# A nanobody against Heyndrickxia 6-phosphogluconolactonase

The target is 6-phosphogluconolactonase from Heyndrickxia, possibly just one domain of it, and the binder is a 125-residue nanobody. All structures here are modeled, so every effect on binding is a prediction rather than a measurement.

Target sequence: MQVGEFAKLVNASKDTIRHYEEMKLLKPKWNKNRKDYQEKEVNDFQVIIELKEMGLSLKDIQLLFELKEKVGCGQVELFQGVYKKLIDQLDAVQKEEEILRRRKQALETQAKIIKGYL

Starting nanobody: QVQLVESGGGSVQAGGSLRLSCAASGYTSSIRIMGWFRQAPGKEREGVAALYVSNGITYYADSVKGRFTVSLDNAKNTVYLQMNSLKPEDTALYYCAARELLGFGNFLPKLYQYWGQGTQVTVSA

Residues are numbered sequentially along each chain, not by an antibody scheme.

The starting design rests on a largely helical surface. From CDR1, Arg32 forms a salt bridge with target Glu50. In CDR2, Tyr52 and Asn55 hydrogen-bond to target Asn43 and Gln46, respectively, while framework residues Tyr60 and Lys65 engage target Glu39. CDR3 lays Leu102, Phe104 and Leu111 against mostly nonpolar target side chains, including Val47, Leu51, Met54, Phe79 and Val82.

Each variant is made from, and compared with, the running best, which is initially this design.

## Leu111Phe

With Leu111Phe in CDR3, predicted binding is essentially unchanged. The aromatic ring lies against target Phe79, as the leucine does, and binder Asn106 adds packing against target Asn43. Either hydrophobic side chain seems adequate here, and the starting design stays in place.

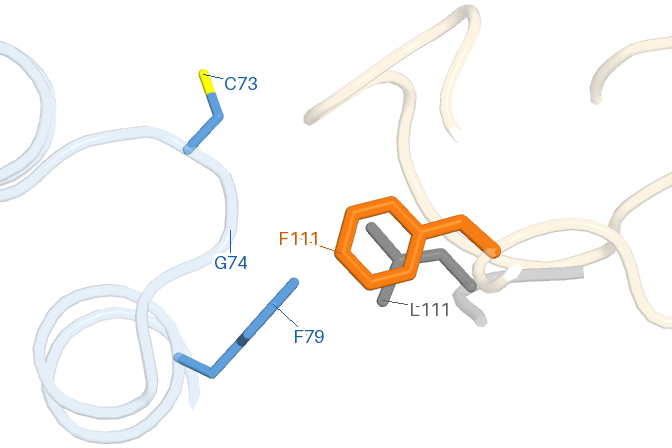
Leu111Phe near target Cys73, Gly74 and Phe79, with the old side chain gray, the new one orange and target residues blue. Only one of the repeated predictions is pictured each time, with dashes for its possible hydrogen bonds; the discussion ignores those that don't recur across predictions.

## Gly103Gln

The CDR3 variant Gly103Gln is predicted to bind more weakly. Gly103 hydrogen-bonds through its backbone to target Glu50, whereas glutamine loses that bond and lies against target Phe79. Fresh packing appears elsewhere, including binder Phe104 against target Leu78, but apparently does not compensate for the altered fit.

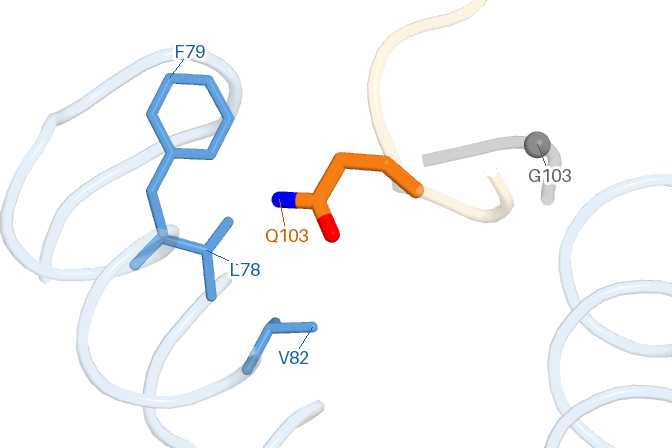
Gly103Gln with target Leu78, Phe79 and Val82, the old binder superposed on the new pose.

## Arg32Tyr

Predicted affinity decreases with Arg32Tyr in CDR1. Tyrosine still reaches target Glu50, but simple packing replaces the salt bridge. A neutral ring is probably a poorer partner for this carboxylate than a positively charged guanidinium group.

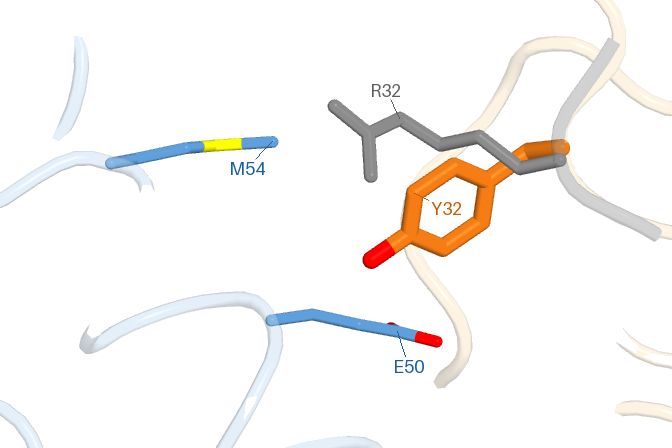
Arg32Tyr beside target Glu50 and Met54.

## Leu102Asn

Leu102Asn, in CDR3, is expected to be a much weaker binder. Leucine nestles against target Glu50, Leu51 and Met54, while the asparagine variant cannot be placed reliably on the target. A polar amide plausibly suits this greasy patch poorly, since burying it costs hydrogen bonds to water.

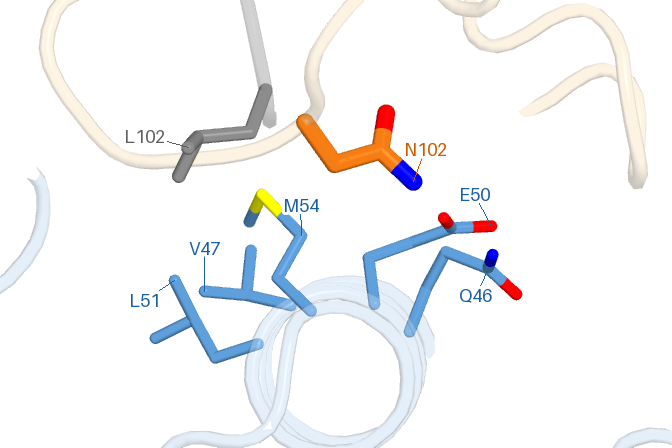
Leu102Asn with target Gln46, Val47, Glu50, Leu51 and Met54.

## Leu102Phe

Leu102Phe leaves predicted affinity about where it was. The ring keeps leucine's partners and extends to target Val47 and Val82, while binder Ile57 loses touch with target Val10. The patch seems to accept a larger hydrophobic group without rewarding it, so leucine stays.

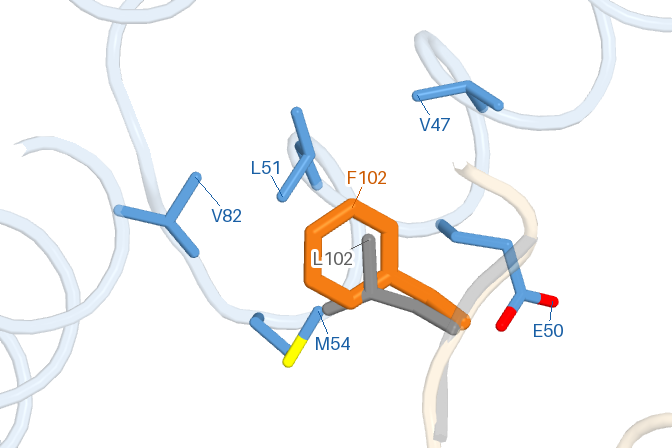
Leu102Phe among target Val47, Glu50, Leu51, Met54 and Val82.

## Ile57Ala

For Ile57Ala in CDR2, predicted binding is weaker. Isoleucine rests on target Val10, but alanine only grazes target Val42. Although binder Ser54 gains a hydrogen bond to target Gln46, the lost nonpolar bulk likely matters more.

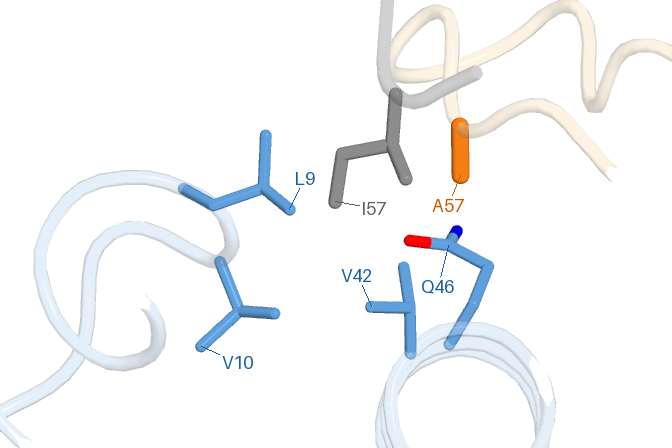
Ile57Ala near target Leu9, Val10, Val42 and Gln46.

## Leu102Glu

Predicted affinity decreases sharply with Leu102Glu. Leucine's packing is given up, and the model settles on no dependable arrangement of the complex. Glutamate would bring a negative charge next to target Glu50 and the nonpolar Leu51 and Met54, so both repulsion and the cost of shedding water may contribute.

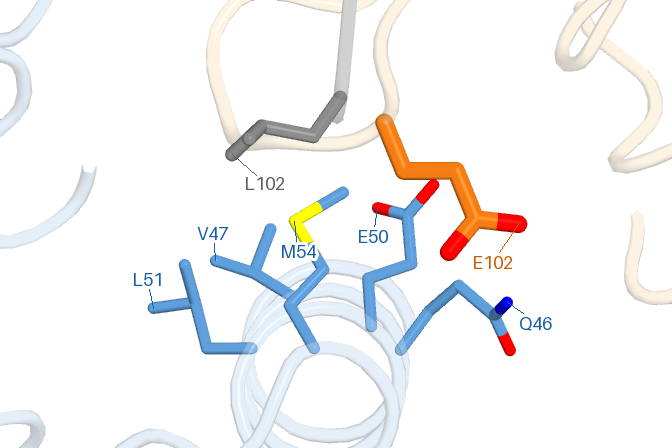
Leu102Glu superposed on the earlier design's pose, with target Gln46, Val47, Glu50, Leu51 and Met54.

## Gly105Lys

The CDR3 mutation Gly105Lys is predicted to make binding far weaker. Gly105 only brushes target Cys73, yet with lysine the binding mode becomes uncertain. So slight a contact does not explain the result. The loop may need glycine's small size or its unusual backbone freedom.

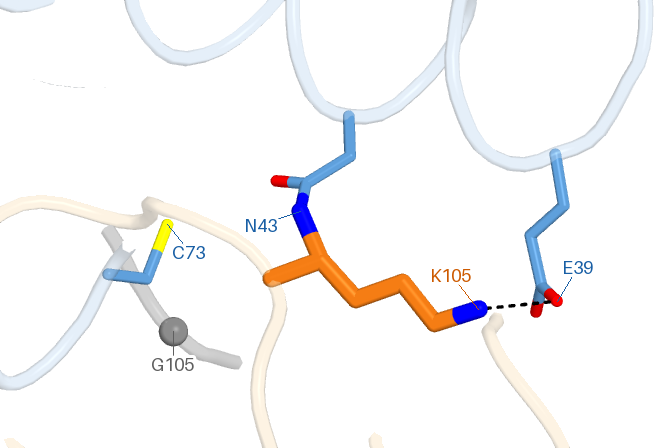
Gly105Lys with target Glu39, Asn43 and Cys73.

## Gly103His

Gly103His is expected to be a weaker binder. Histidine preserves the backbone bond to target Glu50, hydrogen-bonds to target Asn43 and packs against both Asn43 and Val47. Meanwhile, binder Phe104 loses contact with target Val82. Keeping the backbone bond is thus not enough, and a side chain here may disturb how the rest of the loop sits.

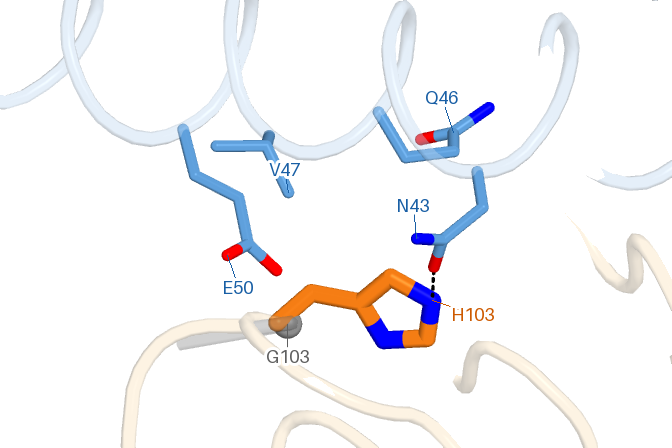
Gly103His beside target Asn43, Gln46, Val47 and Glu50.

## Tyr52Pro

With Tyr52Pro in CDR2, the nanobody is predicted to bind more weakly. Tyrosine hydrogen-bonds to target Asn43 and leans on target Gln46 and Glu50, while the proline variant has no trustworthy placement. Proline lacks tyrosine's reach and hydrogen-bonding group, and it may also distort the backbone. The starting design is still the running best.

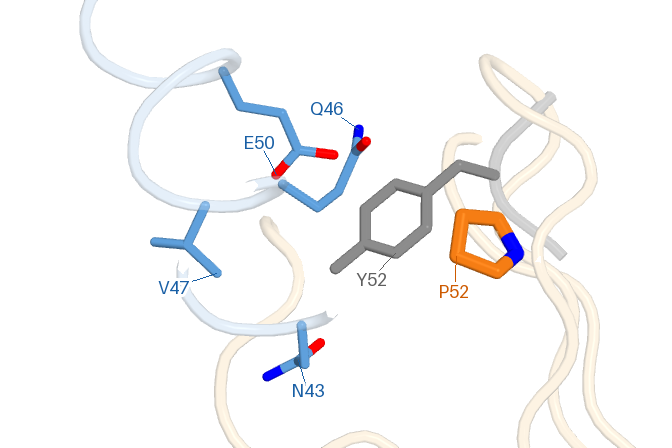
Tyr52Pro with target Asn43, Gln46, Val47 and Glu50.

## Phe104Trp

Predicted affinity increases with Phe104Trp in CDR3. Phenylalanine contacts target Val47, Leu51, Lys68 and Val82. Tryptophan keeps Val47 and Lys68, trades the others for target Leu64, Phe65, Cys73 and Leu78, and hydrogen-bonds to target Asp44. Binder Leu101 also comes to rest on target Phe79.

The indole likely suits this site because it combines a broad nonpolar face with an NH donor, which phenylalanine lacks. This variant becomes the running best.

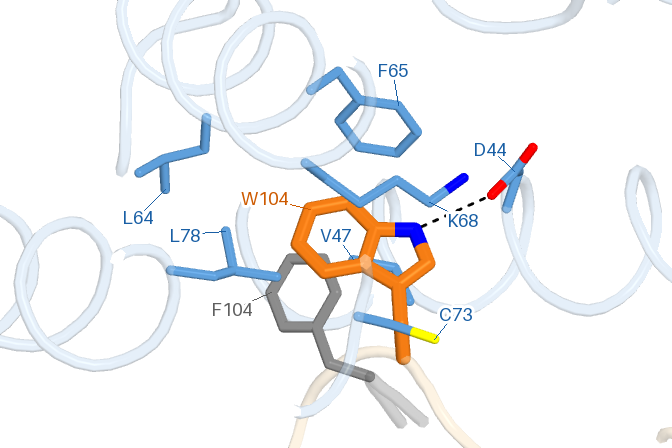
Phe104Trp among target Asp44, Val47, Leu64, Phe65, Lys68, Cys73 and Leu78.

## Arg32Asn

Adding Arg32Asn to the Trp104 design makes predicted binding weaker. The salt bridge to target Glu50 becomes a hydrogen bond, and binder Leu102 no longer packs on that glutamate. As with tyrosine, contact survives without charge pairing, which suggests that arginine's positive charge is what this position needs.

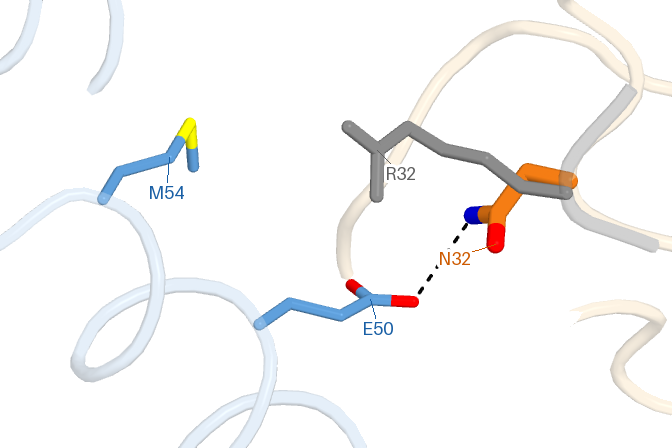
Arg32Asn beside target Glu50 and Met54.

## Tyr52Arg

The Tyr52Arg variant is predicted to bind more tightly. Arginine retains tyrosine's hydrogen bond to target Asn43 and its packing on target Gln46, and adds a salt bridge to target Glu50. Binder Ile57 shifts from target Val10 to Val42 and Gln46, and binder Leu101 leaves target Phe79.

The gain probably comes from a long side chain that does tyrosine's work while also complementing the acidic Glu50. The running best now carries Phe104Trp + Tyr52Arg.

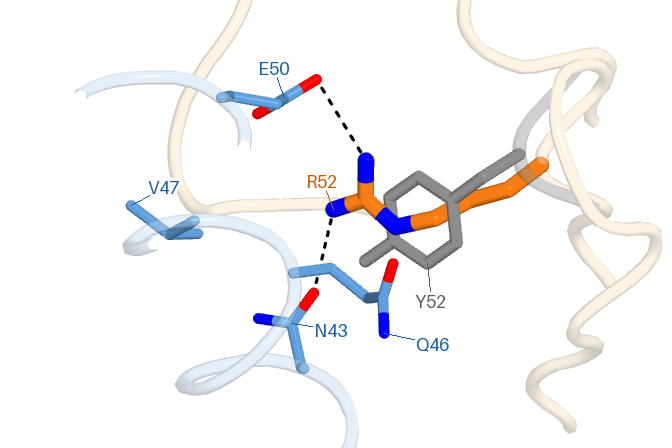
Tyr52Arg with target Asn43, Gln46, Val47 and Glu50.

## Gly103Tyr

Gly103Tyr lowers predicted affinity. Tyrosine hydrogen-bonds to the backbone of target Cys73 and packs against target Cys73, Leu78, Phe79 and Val82. However, the backbone bond to target Glu50 disappears, as does the bond from binder Trp104 to target Asp44. Like glutamine and histidine, tyrosine makes contacts of its own, seemingly at the expense of the loop's fit.

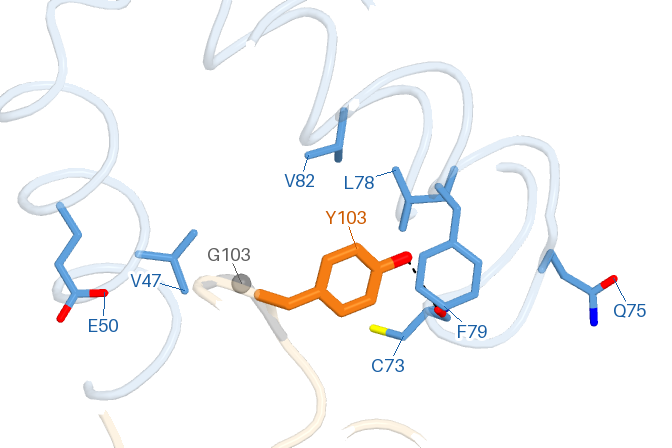
Gly103Tyr among target Val47, Glu50, Cys73, Gln75, Leu78, Phe79 and Val82.

## Tyr59Leu

Predicted binding is weaker with Tyr59Leu in CDR2. Tyrosine spans target Glu39 and Asn43, whereas leucine reaches only Glu39. Binder Tyr60 loses its backbone bond to that glutamate, binder Ile57 parts from target Val42, and binder Asp62 ends up near the like-charged Glu39. The ring may help hold this edge of the interface in register.

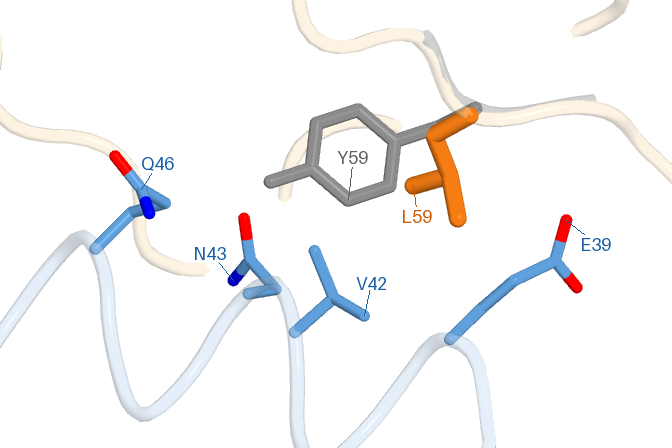
Tyr59Leu near target Glu39, Val42, Asn43 and Gln46.

## Arg52Asn

Arg52Asn is expected to be a far weaker binder. Asparagine hydrogen-bonds to target Glu50 but gives up arginine's salt bridge and its contacts with target Asn43 and Gln46. Binder Arg32 loses its own salt bridge to Glu50, though the binder's Gly103 backbone gains a bond to target Asn43. A short, neutral side chain apparently cannot sustain this polar network.

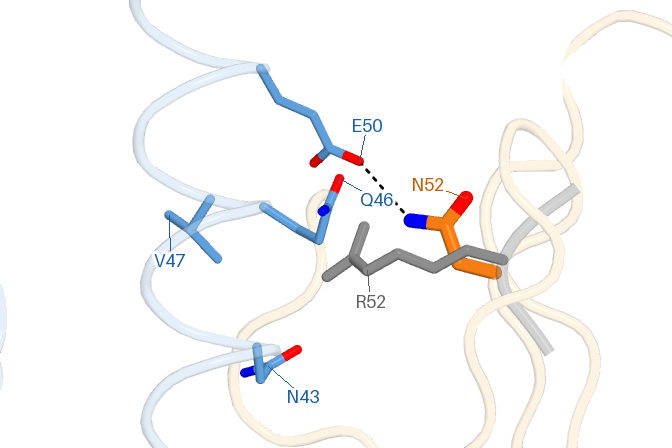
Arg52Asn beside target Asn43, Gln46, Val47 and Glu50.

## Leu102Gly

A large decrease in predicted affinity follows Leu102Gly. Glycine makes only glancing contact with target Glu50, leaving target Leu51 and Met54 without leucine's cover, and the salt bridge from binder Arg32 to Glu50 also breaks. Together with the asparagine, glutamate and phenylalanine variants, this points to a need for hydrophobic bulk.

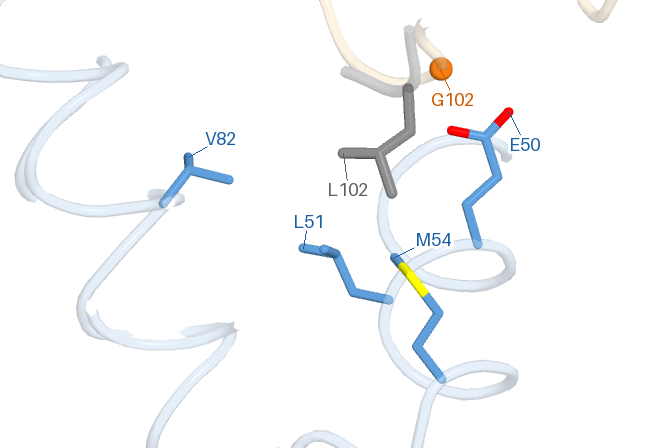
Leu102Gly with target Glu50, Leu51, Met54 and Val82.

## Leu111Ile

Leu111Ile is predicted to bind about as tightly as the running best. Isoleucine takes over leucine's contact with target Phe79, which binder Lys110 now touches too. As with phenylalanine, the exact shape of the nonpolar side chain seems to matter little, and leucine is retained.

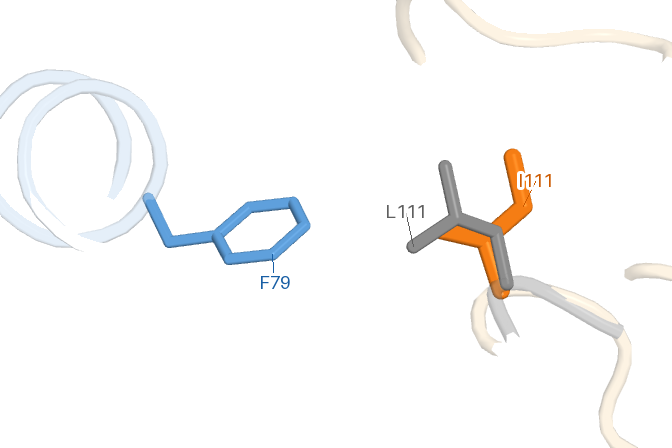
Leu111Ile against target Phe79.

## The resulting design

The best design overall is Tyr52Arg + Phe104Trp. It is expected to be a much stronger binder than the starting nanobody, and its interface is modeled with confidence.

Final nanobody: QVQLVESGGGSVQAGGSLRLSCAASGYTSSIRIMGWFRQAPGKEREGVAALRVSNGITYYADSVKGRFTVSLDNAKNTVYLQMNSLKPEDTALYYCAARELLGWGNFLPKLYQYWGQGTQVTVSA

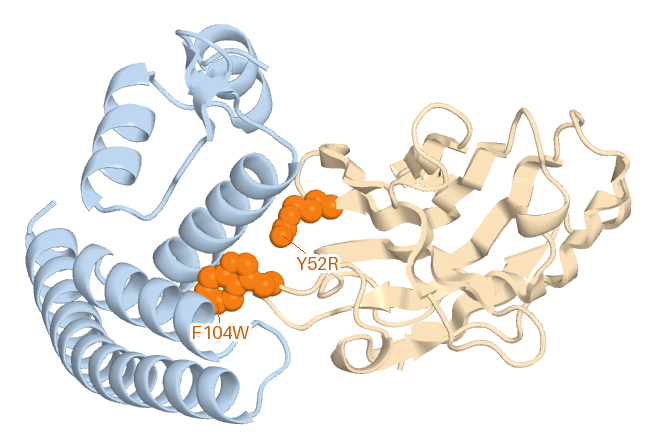
The whole final complex, with the target pale blue, the binder pale orange and the side chains that differ from the start as orange spheres.

## What the target wants from a binder

The predictions favor positive charge around target Glu50, supplied by arginines at binder positions 32 and 52. Arg52 also has the length to engage target Asn43 and Gln46. The neutral alternatives tried at either position are all predicted to bind more weakly.

Nearby, the models favor hydrophobic bulk from CDR3. Binder position 102 takes leucine or phenylalanine against target Leu51 and Met54. Position 104 does better with tryptophan, which packs among target Val47, Phe65, Lys68, Cys73 and Leu78 while bonding to Asp44. Position 111 accepts leucine, isoleucine or phenylalanine against target Phe79. In CDR2, Ile57 is preferred to alanine and Tyr59 to leucine, supporting the edge near target Val42 and Glu39.

The changes to avoid, by these predictions, are a polar, acidic or missing side chain at binder position 102, a short residue or proline at 52, and bulky replacements for Gly103 or Gly105. New contacts appear worthwhile only when the surrounding salt bridges, hydrogen bonds and loop fit survive.